Engineer: How does a small helical binder grip a site that is mostly loop, with greasy methionines set among charged side chains and backbone groups that need hydrogen-bond partners?

Analyst: That is the problem posed by this DUF3347 domain-containing protein from Bacteriovoracales. All structures and binding effects here are computed, not measured.

Engineer: The target sequence is: MKLITLLMLMMTSAFAHELEFANYLKLQKALAGDDYNAALSAHKTICEDELGHYTANYKDCGKEFKGIEELRNSFKELSQLFIGNGKNKELDQLQIMSCSMAKAKWVQEKGEISNPYYGMKMLSCGEKM

The starting minibinder, 74 residues long, is: DEERLRRATREVLREGQRFLRYSARAMPERQRRANLEGLEEAEAAVVAGELDVPALRQLYRYVRQFLRENRAKQ

Structure prediction before any mutation:
Amino acid sequence: MKLITLLMLMMTSAFAHELEFANYLKLQKALAGDDYNAALSAHKTICEDELGHYTANYKDCGKEFKGIEELRNSFKELSQLFIGNGKNKELDQLQIMSCSMAKAKWVQEKGEISNPYYGMKMLSCGEKM
Amino acid sequence: DEERLRRATREVLREGQRFLRYSARAMPERQRRANLEGLEEAEAAVVAGELDVPALRQLYRYVRQFLRENRAKQ
């Protein structure tokens, strides 16, 4: 494998991982904003990536949700998968959050706490990990 | 001790609910109703014994900060 070929493979993998996190963050923002339709659309986009690195073991891509709370419960699992062991390079530019009330974690852009499990009810509930 | 924390958490939750019901006149109505529902659900969880010590501490701090910020806006 020539160096140029290896570098091209590394670049395409990094771009794919960045895109997966971008799609995850669209879902996180929609849930924090209490926007169920946007959340459903973002979830669908995540699930259409059949080769997704972080979603290989995610079980709810075929699920029909009955409301935002069911999707929030599935988002807890997605968040664990995207966090993994916490060492992904993409996480260096993001914040890993924990909410003991929700018994769950999530990833968001750096900035003010934006809780996807409570939305407007308790948007600033959580702490940075 | 945990029981003292639980009692303090319930008291601040009730204080938050009273503020939202009776004093939050500058707050948009949709936001006020959502915040009130959140605090009512949180108190139910405290009463039901569903929160461990870390969750009780987080909730207590959240409600105190919520009150500090929103009273300043009245």

Where do they meet?

Analyst: The binder's second helix lies against the target's Met120 and Lys121. Its third helix meets target residues Cys99 to Met101, along with Met122, Ser124 and Cys125. Each round is compared with the parent sequence, meaning the best design so far.

Engineer: Would swapping the parent sequence for G38S improve our hit?

Analyst: No, it is a large predicted setback. The binder's Gly38, in the second helix, just grazes the target's Lys121 and Met122. With serine there, no reliable bound arrangement emerges. Glycine has no side chain, so it may let the helix approach more closely than even a small substitute allows.

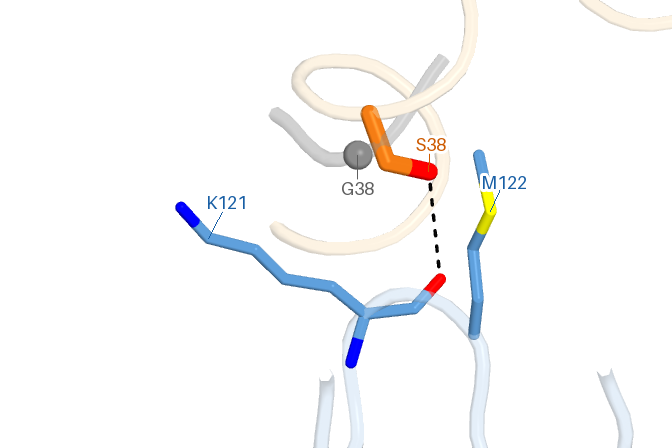
G38S beside the target's Lys121 and Met122, with the old side chain gray, the new one orange and target residues blue. The close-ups each come from a single predicted structure, whose polar contacts are dashed; the discussion ignores those that don't recur across predictions.

Engineer: Is binding diminished in N35I+E50W?

Analyst: Yes, predicted binding is greatly diminished. The binder's Asn35, in the second helix, hydrogen-bonds to the backbone of the target's Met120 and Lys121. Isoleucine has no polar group to do that and only brushes them. At binder loop position 50, tryptophan stays as marginal to the target's Lys103 as glutamate is. The lost hydrogen bonds are the likelier cause, though the edits come together.

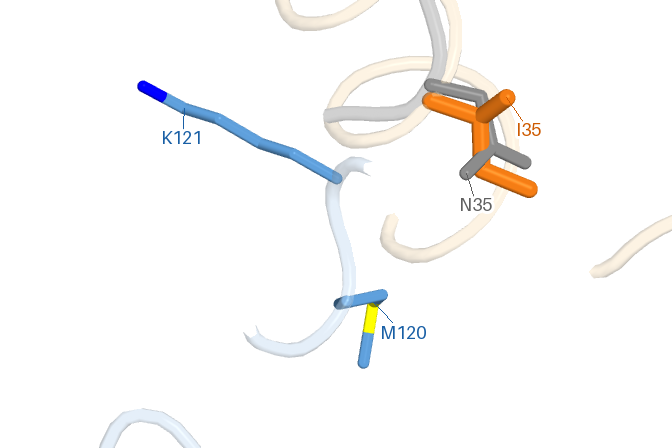
N35I with the target's Met120 and Lys121.

Engineer: Rate E37Q+Q58I as positive, negative or null for affinity.

Analyst: Strongly negative, by prediction. The binder's Glu37 forms a salt bridge with the target's Lys121, which neutral glutamine cannot keep. Gln58, in the binder's third helix, packs against the target's Cys99, Ser100 and Cys125 and hydrogen-bonds to the backbone of Ser100 and Met101. Isoleucine lacks that amide. The variant has no dependable pose, and either loss could be responsible.

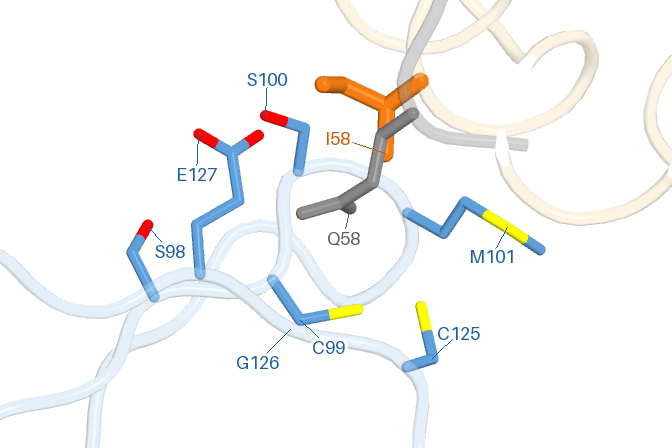
Q58I with target residues Ser98 to Met101 and Cys125 to Glu127.

Engineer: Is E50I+L51R deleterious to binding?

Analyst: Yes, it is predicted to be severely deleterious. In the binder's loop, Leu51 rests on the target's Met101, while Arg51 finds no lasting contact. Ile50 does reach Met101, but that is not enough to rescue the pair. A charged side chain may be a poor substitute for leucine beside a methionine.

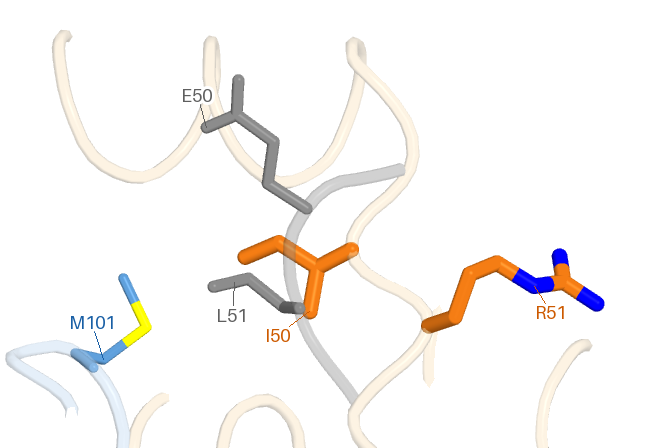
E50I+L51R with the target's Met101.

Engineer: Does P54N bind more tightly or more loosely than the parent sequence?

Analyst: Neither; it is expected to bind about as well. Proline and asparagine, early in the binder's third helix, both only skim the target's Ser100. Nearby, binder Gln58 gains packing on the target's Gly126 but loses Cys125 and its hydrogen bond to the Met101 backbone. Those shifts seem to matter little, and the parent sequence stays.

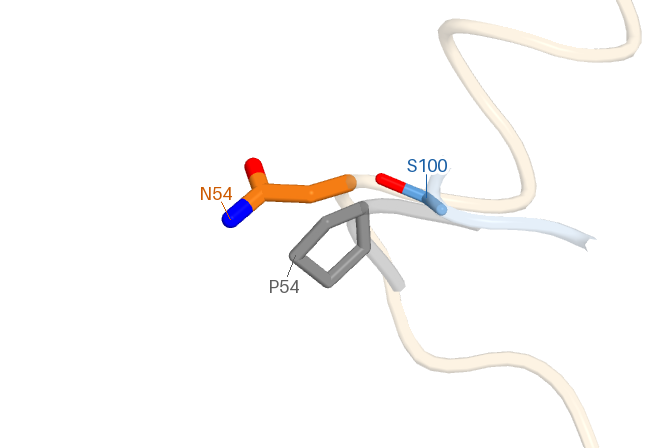
P54N with the target's Ser100.

Engineer: Does L51Q+P54W damage the interface?

Analyst: Yes, predicted binding suffers. The binder's Gln51 still packs on the target's Met101 and adds a hydrogen bond to its Lys103, as does the backbone of binder Glu50. Trp54 gets no more from the target's Ser100 than proline does. The contacts do not explain the decline, although exposed hydrogen bonds often earn little because they compete with water.

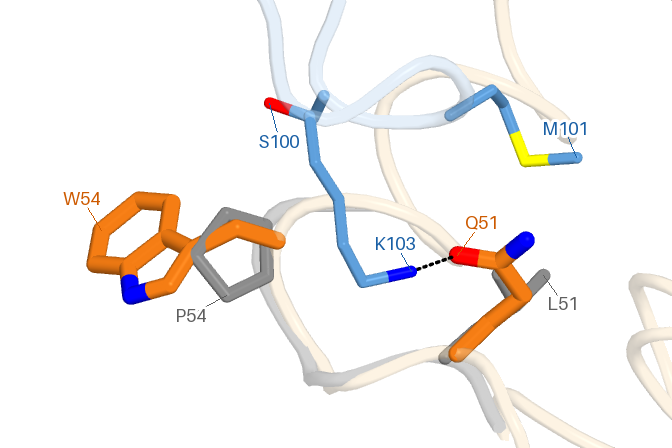
L51Q+P54W with the target's Ser100, Met101 and Lys103.

Engineer: Would swapping in Q31R improve our hit?

Analyst: Yes, it is a predicted improvement, and this variant becomes the parent sequence. Both glutamine and arginine at this position in the binder's second helix pack on the target's Met120. Arginine's longer chain might cover the methionine better, but no new contact accounts for the gain.

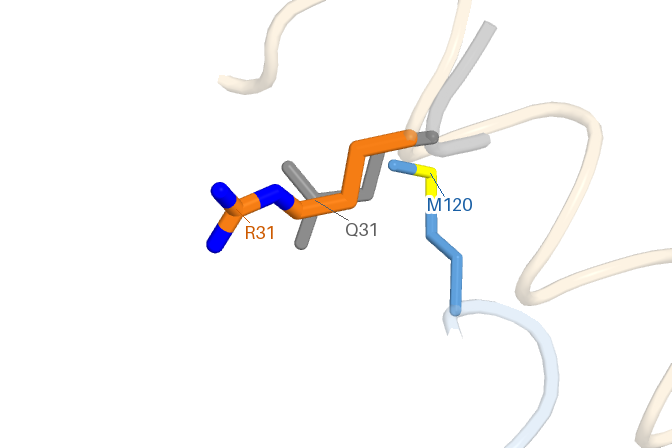
Q31R with the target's Met120.

Engineer: Is binding diminished in G38P?

Analyst: Yes, sharply, according to the prediction. The binder's Gly38 lightly touches the target's Lys121, and the proline variant settles into no convincing pose. Proline disrupts helices, but serine fails here too, so a lack of room is the simpler shared explanation.

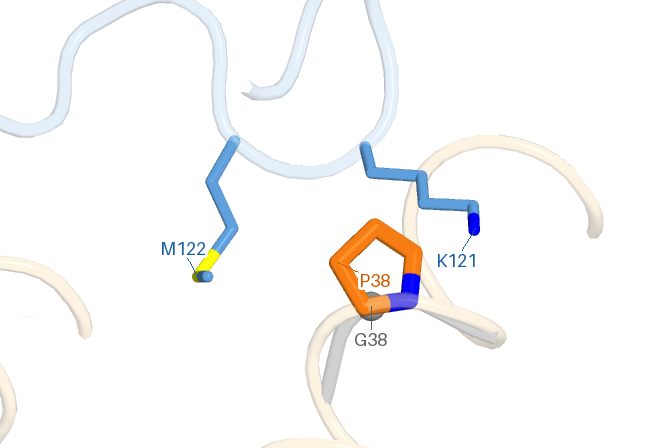
G38P laid onto the earlier design's pose, with the target's Lys121 and Met122.

Engineer: How does P54H+Q58T rate for affinity?

Analyst: Negative, most likely, in the modelled complex. The binder's His54 remains at the fringe of the target's Ser100. Thr58 loses glutamine's packing and backbone hydrogen bonds, keeping only faint contact with the target's Ser100, Met101 and Cys125. Threonine is polar but probably too short. Position 54 tolerates asparagine, so I suspect position 58, without being able to clear the histidine.

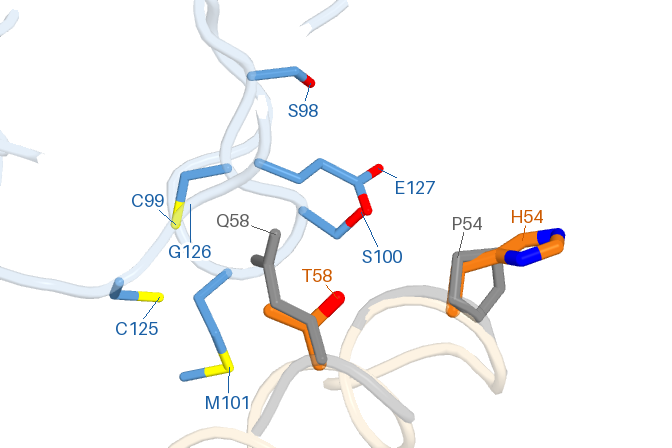
P54H+Q58T with target residues Ser98 to Met101 and Cys125 to Glu127.

Engineer: Is Y62F deleterious?

Analyst: Yes, the predicted loss is large. In the binder's third helix, Phe62 packs on the target's Met122, Ser124 and Cys125, just as Tyr62 does. Only the hydroxyl is gone, which suggests that it matters, though the contacts do not show why.

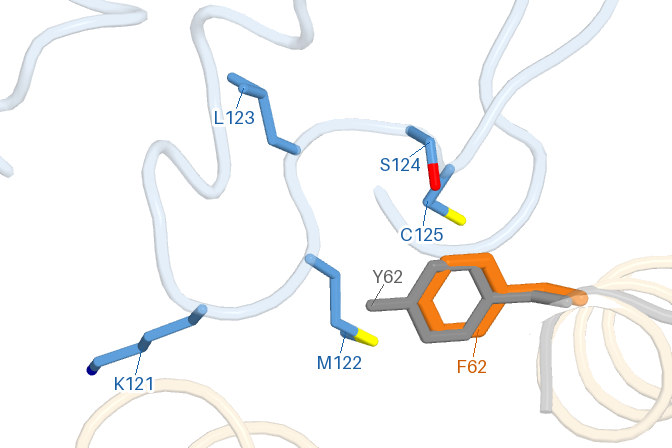
Y62F with target residues Lys121 to Cys125.

Engineer: Does Y22H+Q65R bind more tightly or more loosely?

Analyst: More tightly, by prediction, so both edits enter the parent sequence. Position 22, in the binder's first helix, has no persistent target contact with either residue. Nor does Gln65 in the third helix, but the longer Arg65 donates a hydrogen bond to the backbone of the target's Ser124. That is a plausible source of the gain, though neither edit appears alone.

The surroundings shift too. Binder Ala42 now packs on the target's Met101, while binder Ala55 leaves the target's Ser100. Binder Gln58 gains a hydrogen bond to Ser100 and packing on the target's Glu127, giving up Cys125 and the Met101 backbone.

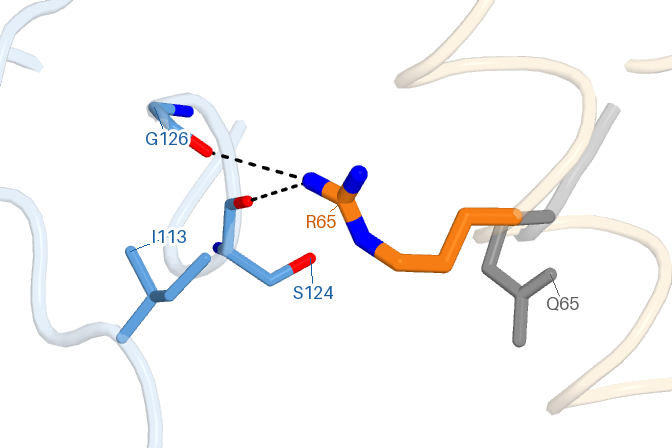
Q65R with the target's Ile113, Ser124 and Gly126.

Engineer: Does E41L+A45T damage the interface?

Analyst: No, it is predicted to benefit binding, and both edits are carried forward. In the binder's second helix, Glu41 has a salt bridge to the target's Lys121, whereas Leu41 packs on the target's Tyr118. Thr45 packs on the target's Met101, which alanine hardly reaches. Together they seem to trade a charge pair for more valuable nonpolar contact, while binder Glu37 still pairs with Lys121.

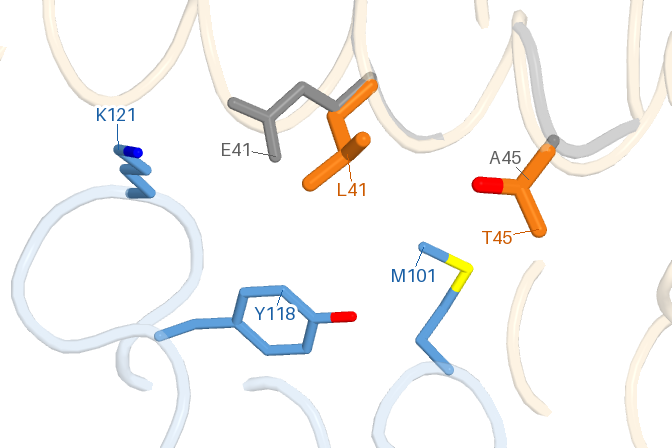
E41L+A45T with the target's Met101, Tyr118 and Lys121.

Engineer: Would swapping the parent sequence for Q58R improve our hit?

Analyst: No, the prediction is a major setback. The binder's Gln58 now hydrogen-bonds to the backbone of the target's Ser98 and Ser100 and packs on Cys99 and Ser100. Arginine loses those contacts, though it keeps another hydrogen bond to Ser100. It forms a salt bridge with the target's Glu127, but binder Arg61 loses its own bridge to that residue. Binder Ala34 gains packing on the target's Lys121. Apparently, backbone recognition is sacrificed for a charge pair the binder already has.

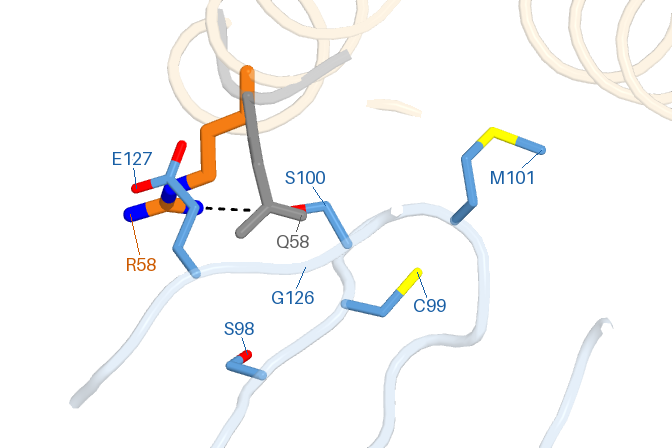
Q58R with target residues Ser98 to Met101, Gly126 and Glu127.

Engineer: Is binding diminished in N35F+Y62F?

Analyst: Yes, computed binding falls steeply. The binder's Phe35 packs on the target's Lys121 and Met122 but loses asparagine's hydrogen bond to the Met120 backbone. Phe62 again keeps tyrosine's packing partners. Since Y62F alone carries a heavy predicted penalty, this round says little about position 35.

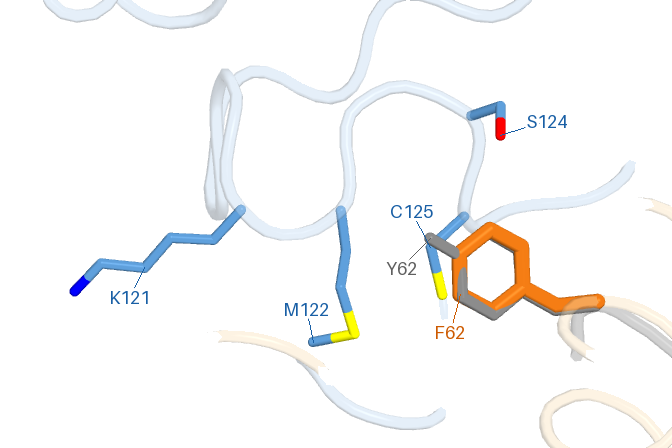
Y62F with the target's Lys121, Met122, Ser124 and Cys125.

Engineer: Rate Y62S for affinity.

Analyst: Most likely very negative, as modelled. The binder's Ser62 hydrogen-bonds to the backbone of the target's Gly126, as does binder Arg65, but the ring's packing on the target's Met122, Ser124 and Cys125 disappears. Neither a ring alone nor a short hydroxyl side chain substitutes, so this spot appears to need the whole tyrosine.

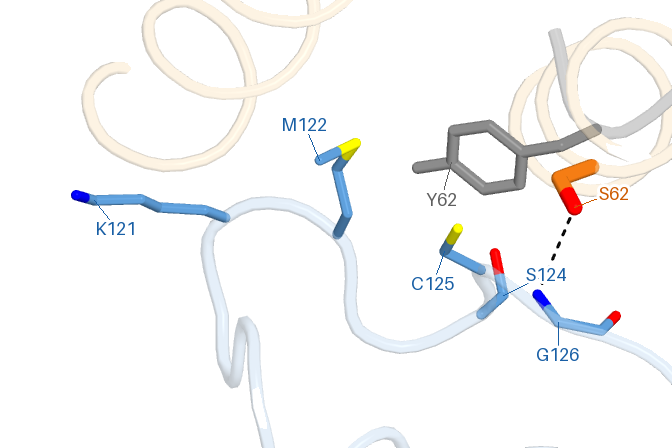
Y62S with the target's Lys121, Met122 and Ser124 to Gly126.

Engineer: Is N35P+R61Y deleterious?

Analyst: Yes, highly deleterious in the prediction. The binder's Pro35 cannot donate asparagine's hydrogen bond to the target's Met120 backbone, and it may distort the helix. Tyr61, in the binder's third helix, loses arginine's salt bridge to the target's Glu127 and finds no stable replacement. Binder Ala34 gains the target's Lys121, while binder Ala42 loses Met101. The blame cannot be divided between the edits.

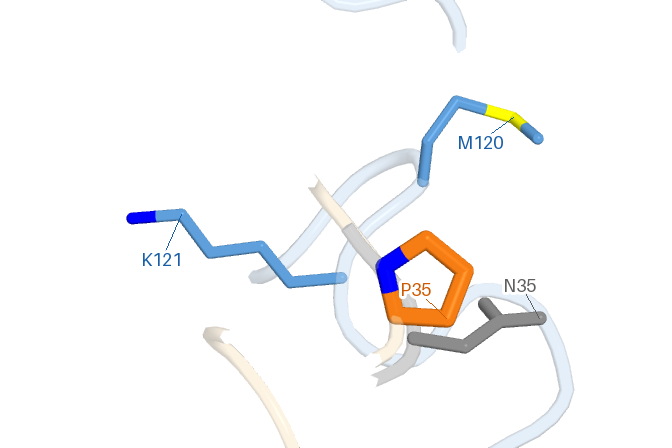
N35P with the target's Met120 and Lys121.

Engineer: Which design comes out best overall?

Analyst: The one carrying Y22H+Q31R+E41L+A45T+Q65R. It is predicted to bind far better than the start, and its modelled interface is confident.

Its sequence is: DEERLRRATREVLREGQRFLRHSARAMPERRRRANLEGLELAEATVVAGELDVPALRQLYRYVRRFLRENRAKQ

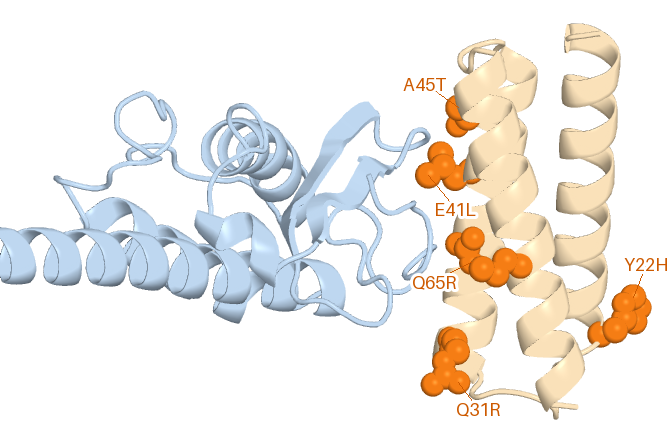
The final complex, with the target pale blue, the binder pale orange and the side chains that differ from the start as orange spheres.

Engineer: What does this target want from a binder?

Analyst: The predictions favor side chains that hydrogen-bond to its backbone, surrounded by nonpolar packing. On the binder, that means Gln58 for the target's Ser98 and Ser100, and probably Asn35 for Met120 and Arg65 for Ser124. Single edits most clearly support Gln58, tyrosine at binder position 62 and glycine at 38.

The target's Met101 is covered by binder Ala42, Thr45, Leu51 and Leu59, its Tyr118 by Leu41, and its Met120 by Arg31 and Ala34. Binder Glu37 and Arg61 supply opposite charges for the target's Lys121 and Glu127, although neither is tested alone.

The predictions argue against adding a side chain at binder position 38, trimming Tyr62 or replacing Gln58. More tentatively, they discourage nonpolar residues at 35 and polar ones at 51. They also caution against trusting a new hydrogen bond or salt bridge that costs the binder an existing close fit.